Researcher: The target is phosphoglycerate mutase from Alphaproteobacteria.

Target sequence: MLETRWYFIRHAPVDNPEGRIYGASNPPANVSDLRSFEILAQRLPVNAVSVTSHLLRTHQTLESIENSGLKIKKPVIDKRLGEQDFGDWAGKTYDEAQKLFGESYNQFWLAPVSEKPPNGESFLEVLERVQTCVRELTLKFKGEDIICVAHGGPIRAALALALGLNGDQAMSFSIDNLSTTVIDYIHPENGFHGGWRVRGTNLPSV

Starting minibinder: RKRREPTPSNQLRIDATKRIARRLFSRSGFRDEGAIPEFLDEADYRLSQKKEVDALDVKFVASLARELALA

Here is the predicted structure of the unmutated complex.
């Protein structure tokens, strides 16, 4: 039975002492948690296809896992796996955004799946682009293991694809930094129409 | 159950999340004196367990506040 197995890793934490919204901006990851990278390197499959978003923190996280002893193929970089773009809210604290954007900020929280910050994107848009990406790469890498270092939003989008969830349901997952989420796609074969299987979510590194 | 001591930056995000929830209750007219403090305490506890409170955590709490206000 031919399957593609995704190992989604949420990137290492970002140092953010002021609690600012960073979304699609490109801060580096704090890669000081060496024990987590050692455990991930031991647990993840050797010679897997690797995938990251275009954002630095995903590259740094993958590199840190590789430096802990895991052999990984040259990564595929796909922009569709980037975190939600918070537009004009980026770089602000939540309190600053509330003060600057007033009623549009308040309206966002009434419908946080479908609303979007000015010049940003909604979570529904994240779902669409990530699910398109995951479907395409699943077919491209039929029969492979895929290590995918991504972000909290995209990992929830992949789970929503696998389980047929809407956006509100997708937000119910907790996805911690350096956690692993494992999703299989079982490809169609001999009367078997194919399907997704979630093996685990938010599995801690330590 | 025990509350983790959050980092200062996470505490800022926890406090902002609770203010978002309070605004949702106020705007909806939801005024249950027992339910509001209980919701806010539970949100505080759950968020304090995280290494990093992110925007999706804030959205989740906001969604739960909205559901409670509509119940």
């Amino acid at each position: 039975m031919l399957e593609t197995r995704w190992y989604f890793i949420r990137h290492a934490p970002v140092d953010n002492p002021e609690g600012r919204i960073y979304g699609a901006s490109n801060p580096p990851a704090n890669v000081s948690d060496l024990r987590s990278f050692e455990i991930l390197a031991q647990r993840l499959p050797v010679n897997a296809v690797s995938v990251t978003s275009h954002l630095l923190r995903t590259h740094q996280t993958l590199e840190s896992i590789e430096n802990s002893g895991l052999k990984i193929k040259k990564p595929v970089i796909d922009k569709r796996l980037g975190e939600q773009d918070f537009g004009d809210w980026a770089g602000k604290t939540y309190d600053e955004a509330q003060k600057l954007f007033g009623e549009s900020y308040n309206q966002f929280w009434l419908a946080p799946v479908s609303e979007k910050p000015p010049n940003g994107e909604s979570f529904l848009e994240v779902l669409e682009r990530v699910q398109t990406c995951v479907r395409e790469l699943t077919l491209k890498f039929k029969g492979e293991d895929i290590i995918c270092v991504a972000h909290g939003g995209p990992i929830r989008a992949a789970l929503a694809l696998a389980l047929g969830l809407n956006g509100d349901q997708a937000m119910s997952f907790s996805i911690d930094n350096l956690s692993t989420t494992v999703i299989d796609y079982i490809h169609p074969e001999n009367g078997f129409h194919g399907g997704w299987r979630v093996r685990g979510t938010n599995l801690p590194s330590v | 159950r025990k509350r983790r001591e959050p980092t200062p930056s996470n505490q800022l995000r926890i406090d902002a999340t609770k203010r978002i929830a309070r605004r949702l209750f106020s705007r909806s007219g939801f005024r249950d004196e027992g339910a509001i403090p209980e919701f806010l305490d539970e949100a505080d506890y759950r968020l304090s367990q995280k290494k990093e409170v992110d925007a999706l955590d804030v959205k989740f709490v906001a969604s739960l506040a909205r559901e409670l206000a509509l119940a």

Modeller: All structures and changes in binding here are computed predictions, not measurements.

Researcher: The first candidate is R66W. Binder Arg66 touches target Leu110 and hydrogen-bonds to its backbone. What happens?

Modeller: Predicted affinity is about the same, so the start remains the working design. Tryptophan loses the hydrogen bond but still meets Leu110, where nonpolar contact may compensate.

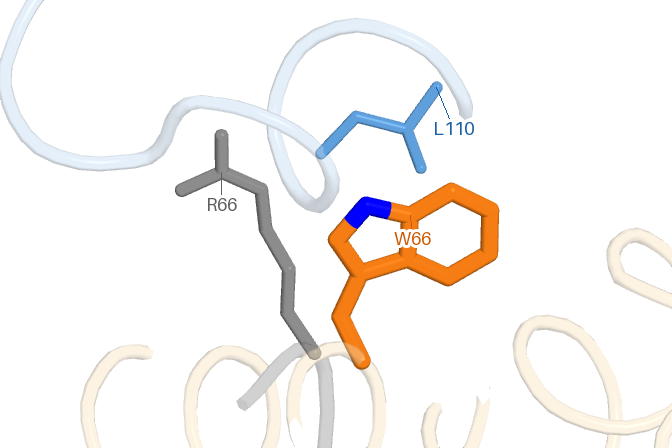
R66W beside target Leu110, with the old side chain gray, the new one orange and the target blue. Only one of the repeated predictions is pictured each time, with dashes for its possible hydrogen bonds; the text follows the consensus of the predictions, so the two can differ.

Researcher: What about R19G/I20P? Binder Arg19 forms a salt bridge with target Asp95, and binder Ile20 rests against target Tyr105 and Trp109.

Modeller: The calculation strongly disfavors the pair and cannot place the binder reliably. Glycine and proline both tend to destabilize helices, so the binder's first helix may suffer.

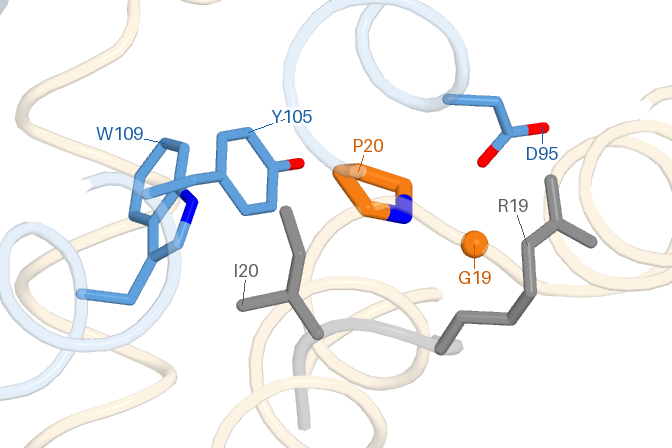
R19G/I20P laid onto the working design's pose, near target Asp95, Tyr105 and Trp109.

Researcher: In E52M/V58Y, the original glutamate pairs with target Arg10 and hydrogen-bonds to Tyr22 and Asn177, while the valine touches target Tyr94 and Trp109.

Modeller: Predicted affinity decreases sharply, and the binding position becomes uncertain. Methionine cannot reproduce that polar network, and tyrosine may crowd its aromatic neighbours; either could be responsible.

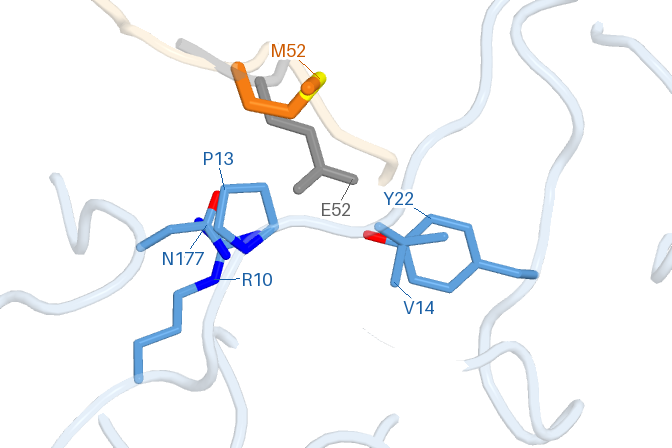
E52M with target Arg10, Tyr22 and Asn177.

Researcher: R19H/F60N changes the arginine paired with target Asp95 and the phenylalanine against target Ser172. How does it fare?

Modeller: It is predicted to weaken binding. No dependable arrangement emerges, so a lost salt bridge and reduced nonpolar surface are only possible explanations.

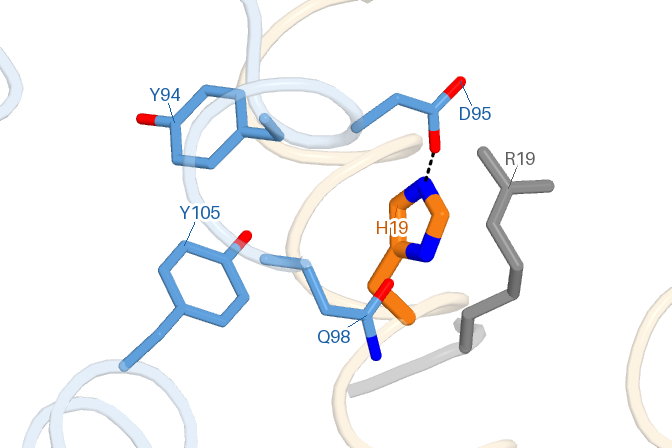
R19H with target Tyr94, Asp95, Gln98 and Tyr105.

Researcher: And I20M/K50I/D54W? The isoleucine meets target Tyr105 and Trp109. The lysine bonds to target Ser174 and Asp176 but lies near positively charged Arg10, with which the binder's aspartate pairs.

Modeller: Together they are expected to hurt badly. The complex is too uncertain to show contacts, but swapping charged loop residues for bulky hydrophobic ones probably suits this polar patch poorly.

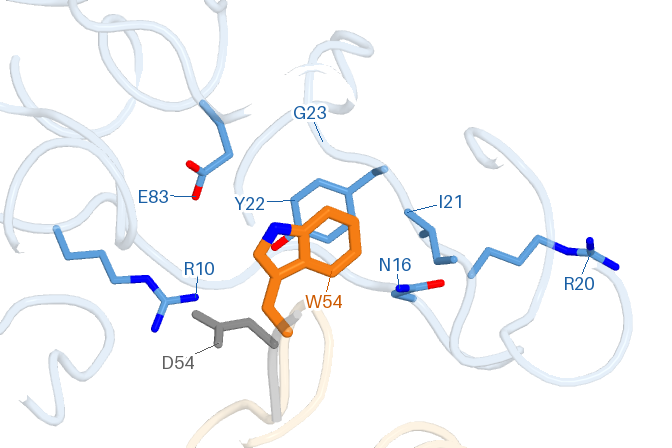
D54W laid onto the working design's pose, near target Arg10, Tyr22 and Glu83.

Researcher: What does L56K do? This leucine, in the binder's third helix, sits against target Phe123, Gly152 and Arg156.

Modeller: This replacement alone greatly decreases predicted affinity. The binder has no reliable placement, plausibly because lysine would bury a positive charge beside target Arg156.

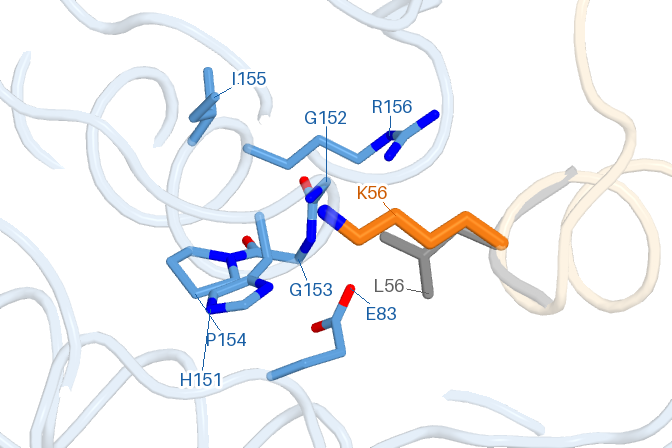
L56K overlaid on the working design's pose, near target Glu83, Gly152 and Arg156.

Researcher: I20R/K59H replaces the isoleucine on target Tyr105 and Trp109, plus a third-helix lysine. That lysine hydrogen-bonds to target Gln84 amid Phe86, Phe108, Trp109, Pro112 and Met171.

Modeller: The candidate is disfavored by the calculation, and its geometry is unresolved. Arginine may be too polar for its site, or histidine the wrong shape for the pocket.

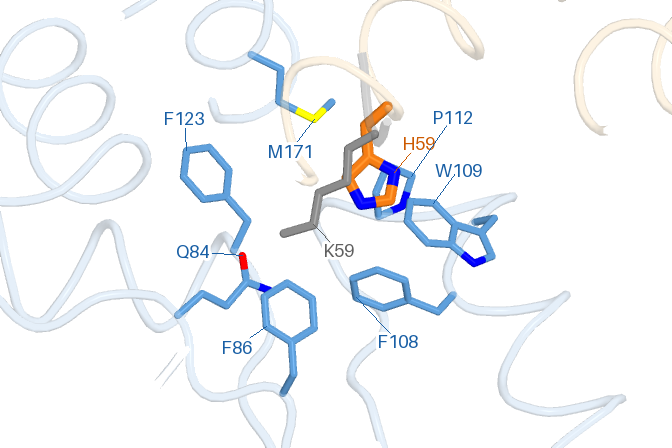
K59H among target Gln84, Phe86, Phe108, Trp109 and Met171.

Researcher: Consider R13F/I20T/R66K. On the target, the first arginine touches Gly19, the isoleucine Tyr105 and Trp109, and the other arginine Leu110.

Modeller: Binding is predicted to weaken greatly, with no trustworthy model of the contacts. Threonine offers less nonpolar surface and helix support than isoleucine, though its share cannot be separated.

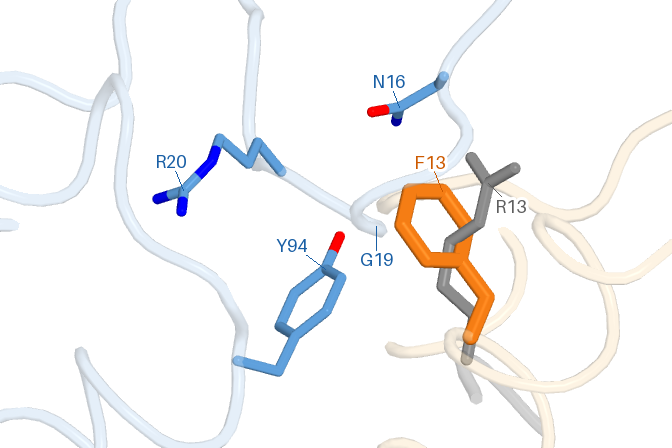
R13F with target Asn16, Gly19, Arg20 and Tyr94.

Researcher: E52F/D54L replaces both loop acids paired with target Arg10, including the glutamate bonded to target Tyr22 and Asn177. What follows?

Modeller: A large decrease in predicted affinity. Where the binder sits is unclear, but leaving Arg10 without these countercharges is a likely cost.

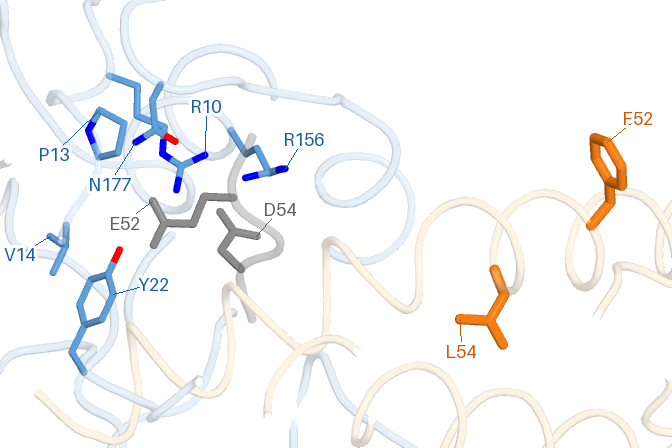
E52F/D54L laid onto the working design's pose, near target Arg10, Tyr22, Arg156 and Asn177.

Researcher: What about K59M? The lysine reaches target Gln84 through the pocket lined by Phe86, Phe108, Trp109, Pro112 and Met171.

Modeller: Predicted affinity increases greatly, and this becomes the working design. Methionine gives up the hydrogen bond, keeps the pocket contacts and adds target Phe123. It probably supplies similar reach without the cost of burying a charge.

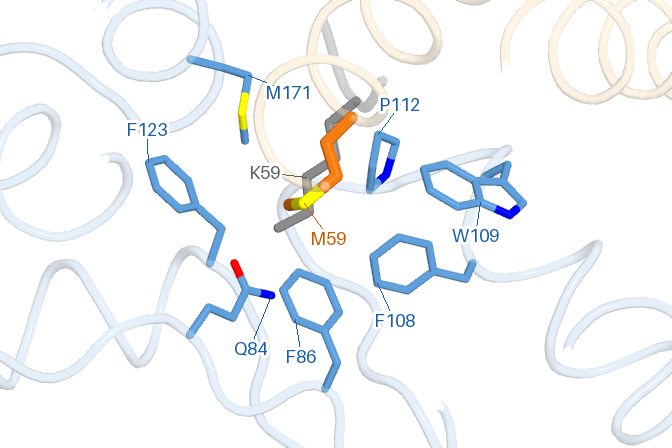
K59M among target Gln84, Phe86, Phe108, Trp109 and Phe123.

Researcher: And M59V, replacing that methionine among the same aromatic residues?

Modeller: It is strongly disfavored by the calculation, so methionine stays. Valine retains target Phe108, Trp109, Pro112 and Met171 but misses Phe86 and Phe123. The pocket apparently needs length as well as hydrophobicity.

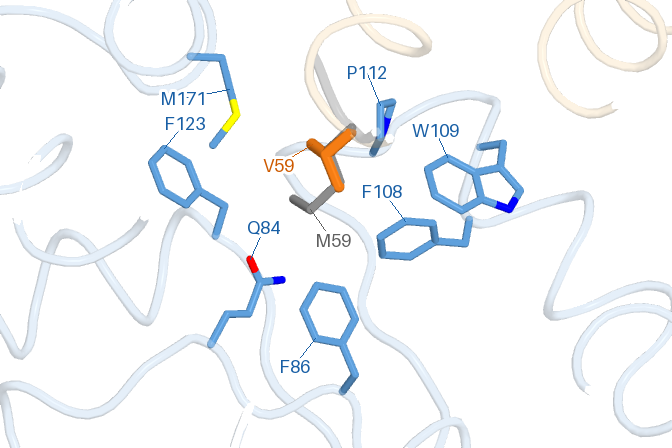
M59V among target Phe86, Phe108, Trp109 and Phe123.

Researcher: R27N changes a first-helix arginine that pairs with target Glu103 and touches Asn106. Does that matter?

Modeller: Predicted binding hardly moves, and the working design stands. Asparagine makes no lasting target contact, suggesting that the salt bridge contributes little, perhaps because water competes for it.

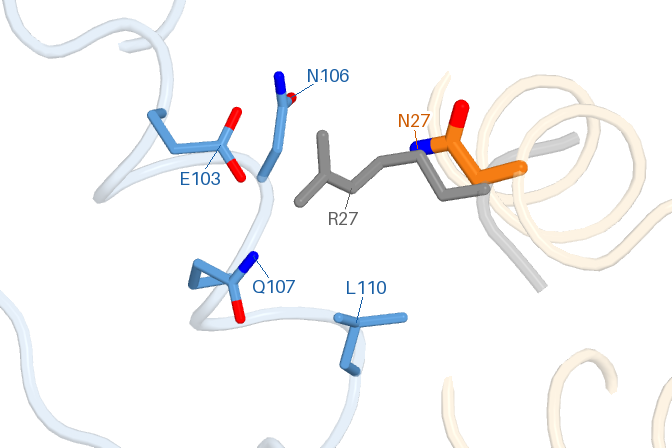
R27N near target Glu103 and Asn106.

Researcher: In K50A/R66V, the lysine bonds to target Ser174 and Asp176 near Arg10 and Arg156. The binder's arginine hydrogen-bonds to the backbone of target Leu110.

Modeller: The calculation is indifferent, and neither replacement is kept. Alanine just grazes Asp176, while valine rests on Leu110. Relief from charge repulsion may offset the lost bonds.

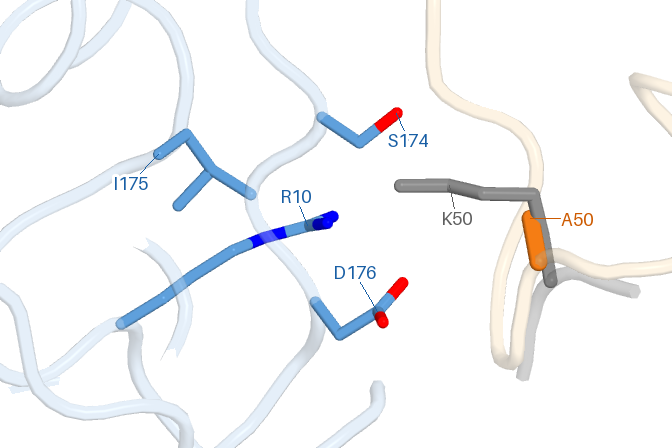
K50A with target Arg10, Ser174 and Asp176.

Researcher: How about S9G/R13I in the first helix? The serine bonds to the backbone of target Asn16 and touches Pro17; the arginine now meets target Gly19 and Tyr94.

Modeller: The pair is predicted to strengthen binding and joins the working design. Glycine makes a backbone-to-backbone hydrogen bond with Pro17, and isoleucine keeps the arginine's contacts. Binder Glu52 also gains a bond to the backbone of target Val14. Smaller side chains may permit a closer fit, but neither earns separate credit.

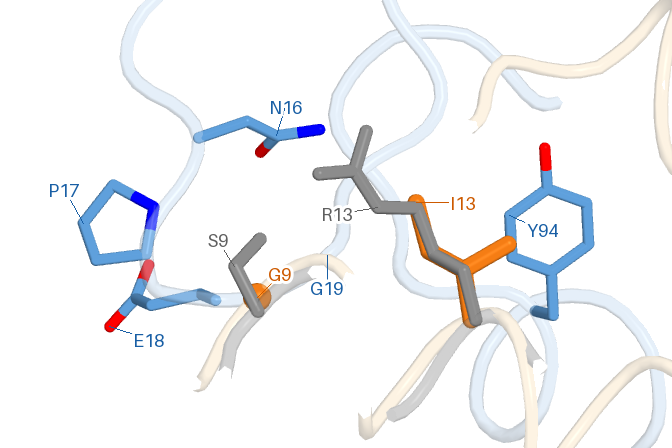
S9G/R13I with target Asn16, Pro17, Gly19 and Tyr94.

Researcher: A62Q changes a third-helix alanine lying against target Trp109. What is expected?

Modeller: No appreciable change in predicted affinity, so alanine stays. Glutamine touches the same tryptophan, and its extra length finds no new partner.

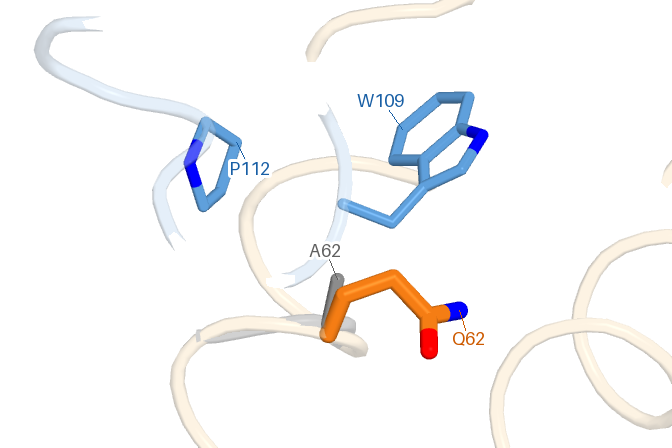
A62Q beside target Trp109 and Pro112.

Researcher: And I13Y, where the isoleucine contacts target Gly19 and Tyr94?

Modeller: Modelled binding stays level, and isoleucine is retained. Tyrosine keeps those contacts and hydrogen-bonds to the backbone of target Arg20. Losses elsewhere, including the backbone bond from binder Ala55 to target Tyr94, may cancel that gain.

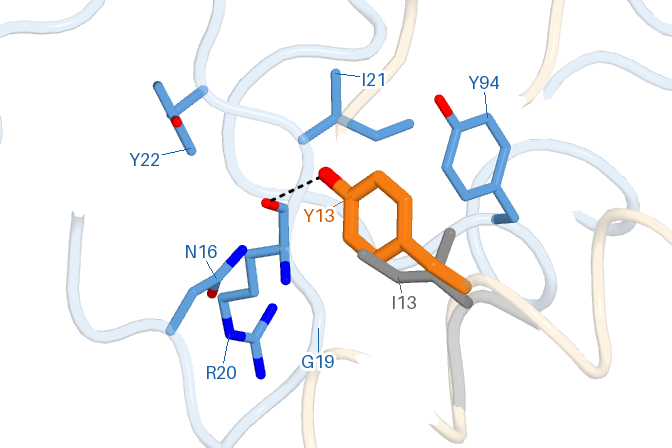
I13Y with target Gly19, Arg20 and Tyr94.

Researcher: What of L24V/S28L/S63I? Binder Leu24 touches target Leu110, binder Ser28 has no consistent partner, and binder Ser63 only brushes target Pro112.

Modeller: These are expected to help, and all enter the working design. On the target, valine meets Trp109 and Leu110, leucine reaches Leu110, and isoleucine covers Pro112 and Met171. Binder Arg66 also gains a salt bridge with target Asp168. Broader hydrophobic coverage probably explains the joint gain.

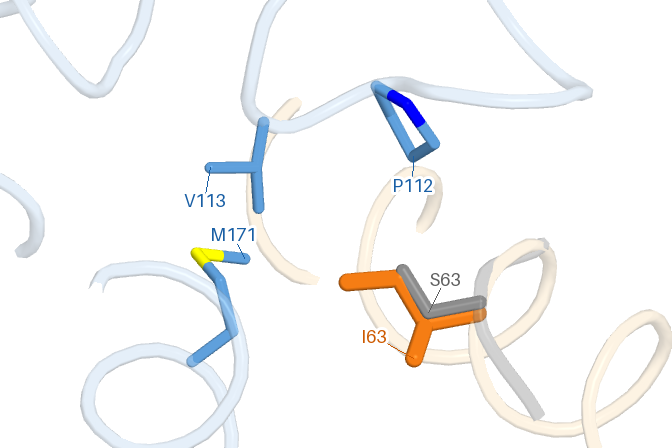
S63I with target Pro112, Val113 and Met171.

Researcher: R66L replaces that arginine, now bonded to target Asp168 and the Leu110 backbone. How does it compare?

Modeller: Predicted affinity is essentially unchanged, so arginine stays. Leucine trades those bonds for nonpolar contact with Leu110, while binder Leu28 loses its own contact there, possibly an even exchange.

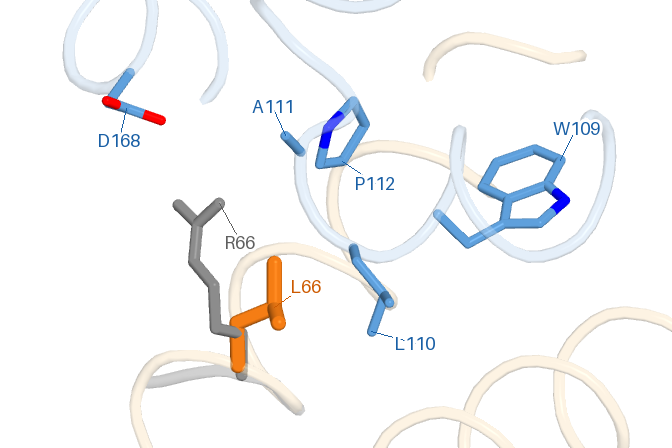
R66L near target Leu110 and Asp168.

Researcher: Which candidate is best overall?

Modeller: The one carrying S9G/R13I/L24V/S28L/K59M/S63I, which has a confidently modelled interface and is predicted to bind far more strongly than the start.

Its sequence: RKRREPTPGNQLIIDATKRIARRVFSRLGFRDEGAIPEFLDEADYRLSQKKEVDALDVMFVAILARELALA

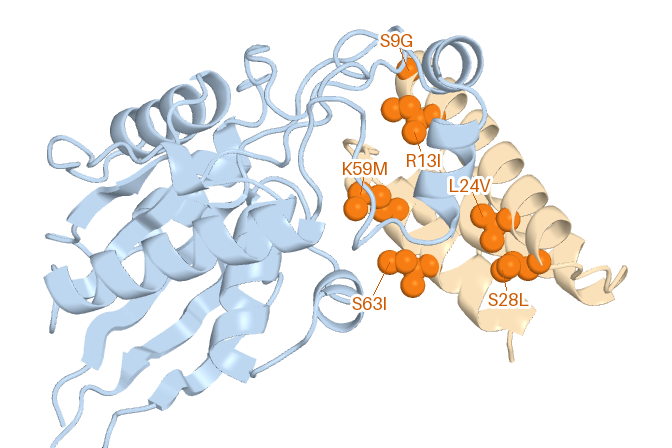
The whole final complex, with the target pale blue, the binder pale orange and side chains that differ from the start as orange spheres.

Researcher: What does this target want from a binder?

Modeller: The predictions most clearly favor a long, uncharged side chain at binder position 59: methionine suits the aromatic pocket far better than lysine or valine. They also favor nonpolar residues at 24, 28 and 63 as a group, around target Trp109, Leu110, Pro112 and Met171, and glycine at binder position 9 together with isoleucine at 13.

They support keeping binder Leu56 and, on evidence from combined replacements only, Ile20 and the acids Glu52 and Asp54, the latter pair facing target Arg10. Binder positions 27, 62 and 66 appear more tolerant. The calculation argues against positive charge at 56 or 59 and, less conclusively, against hydrophobic replacements for the loop acids or helix breakers in the middle of the first helix.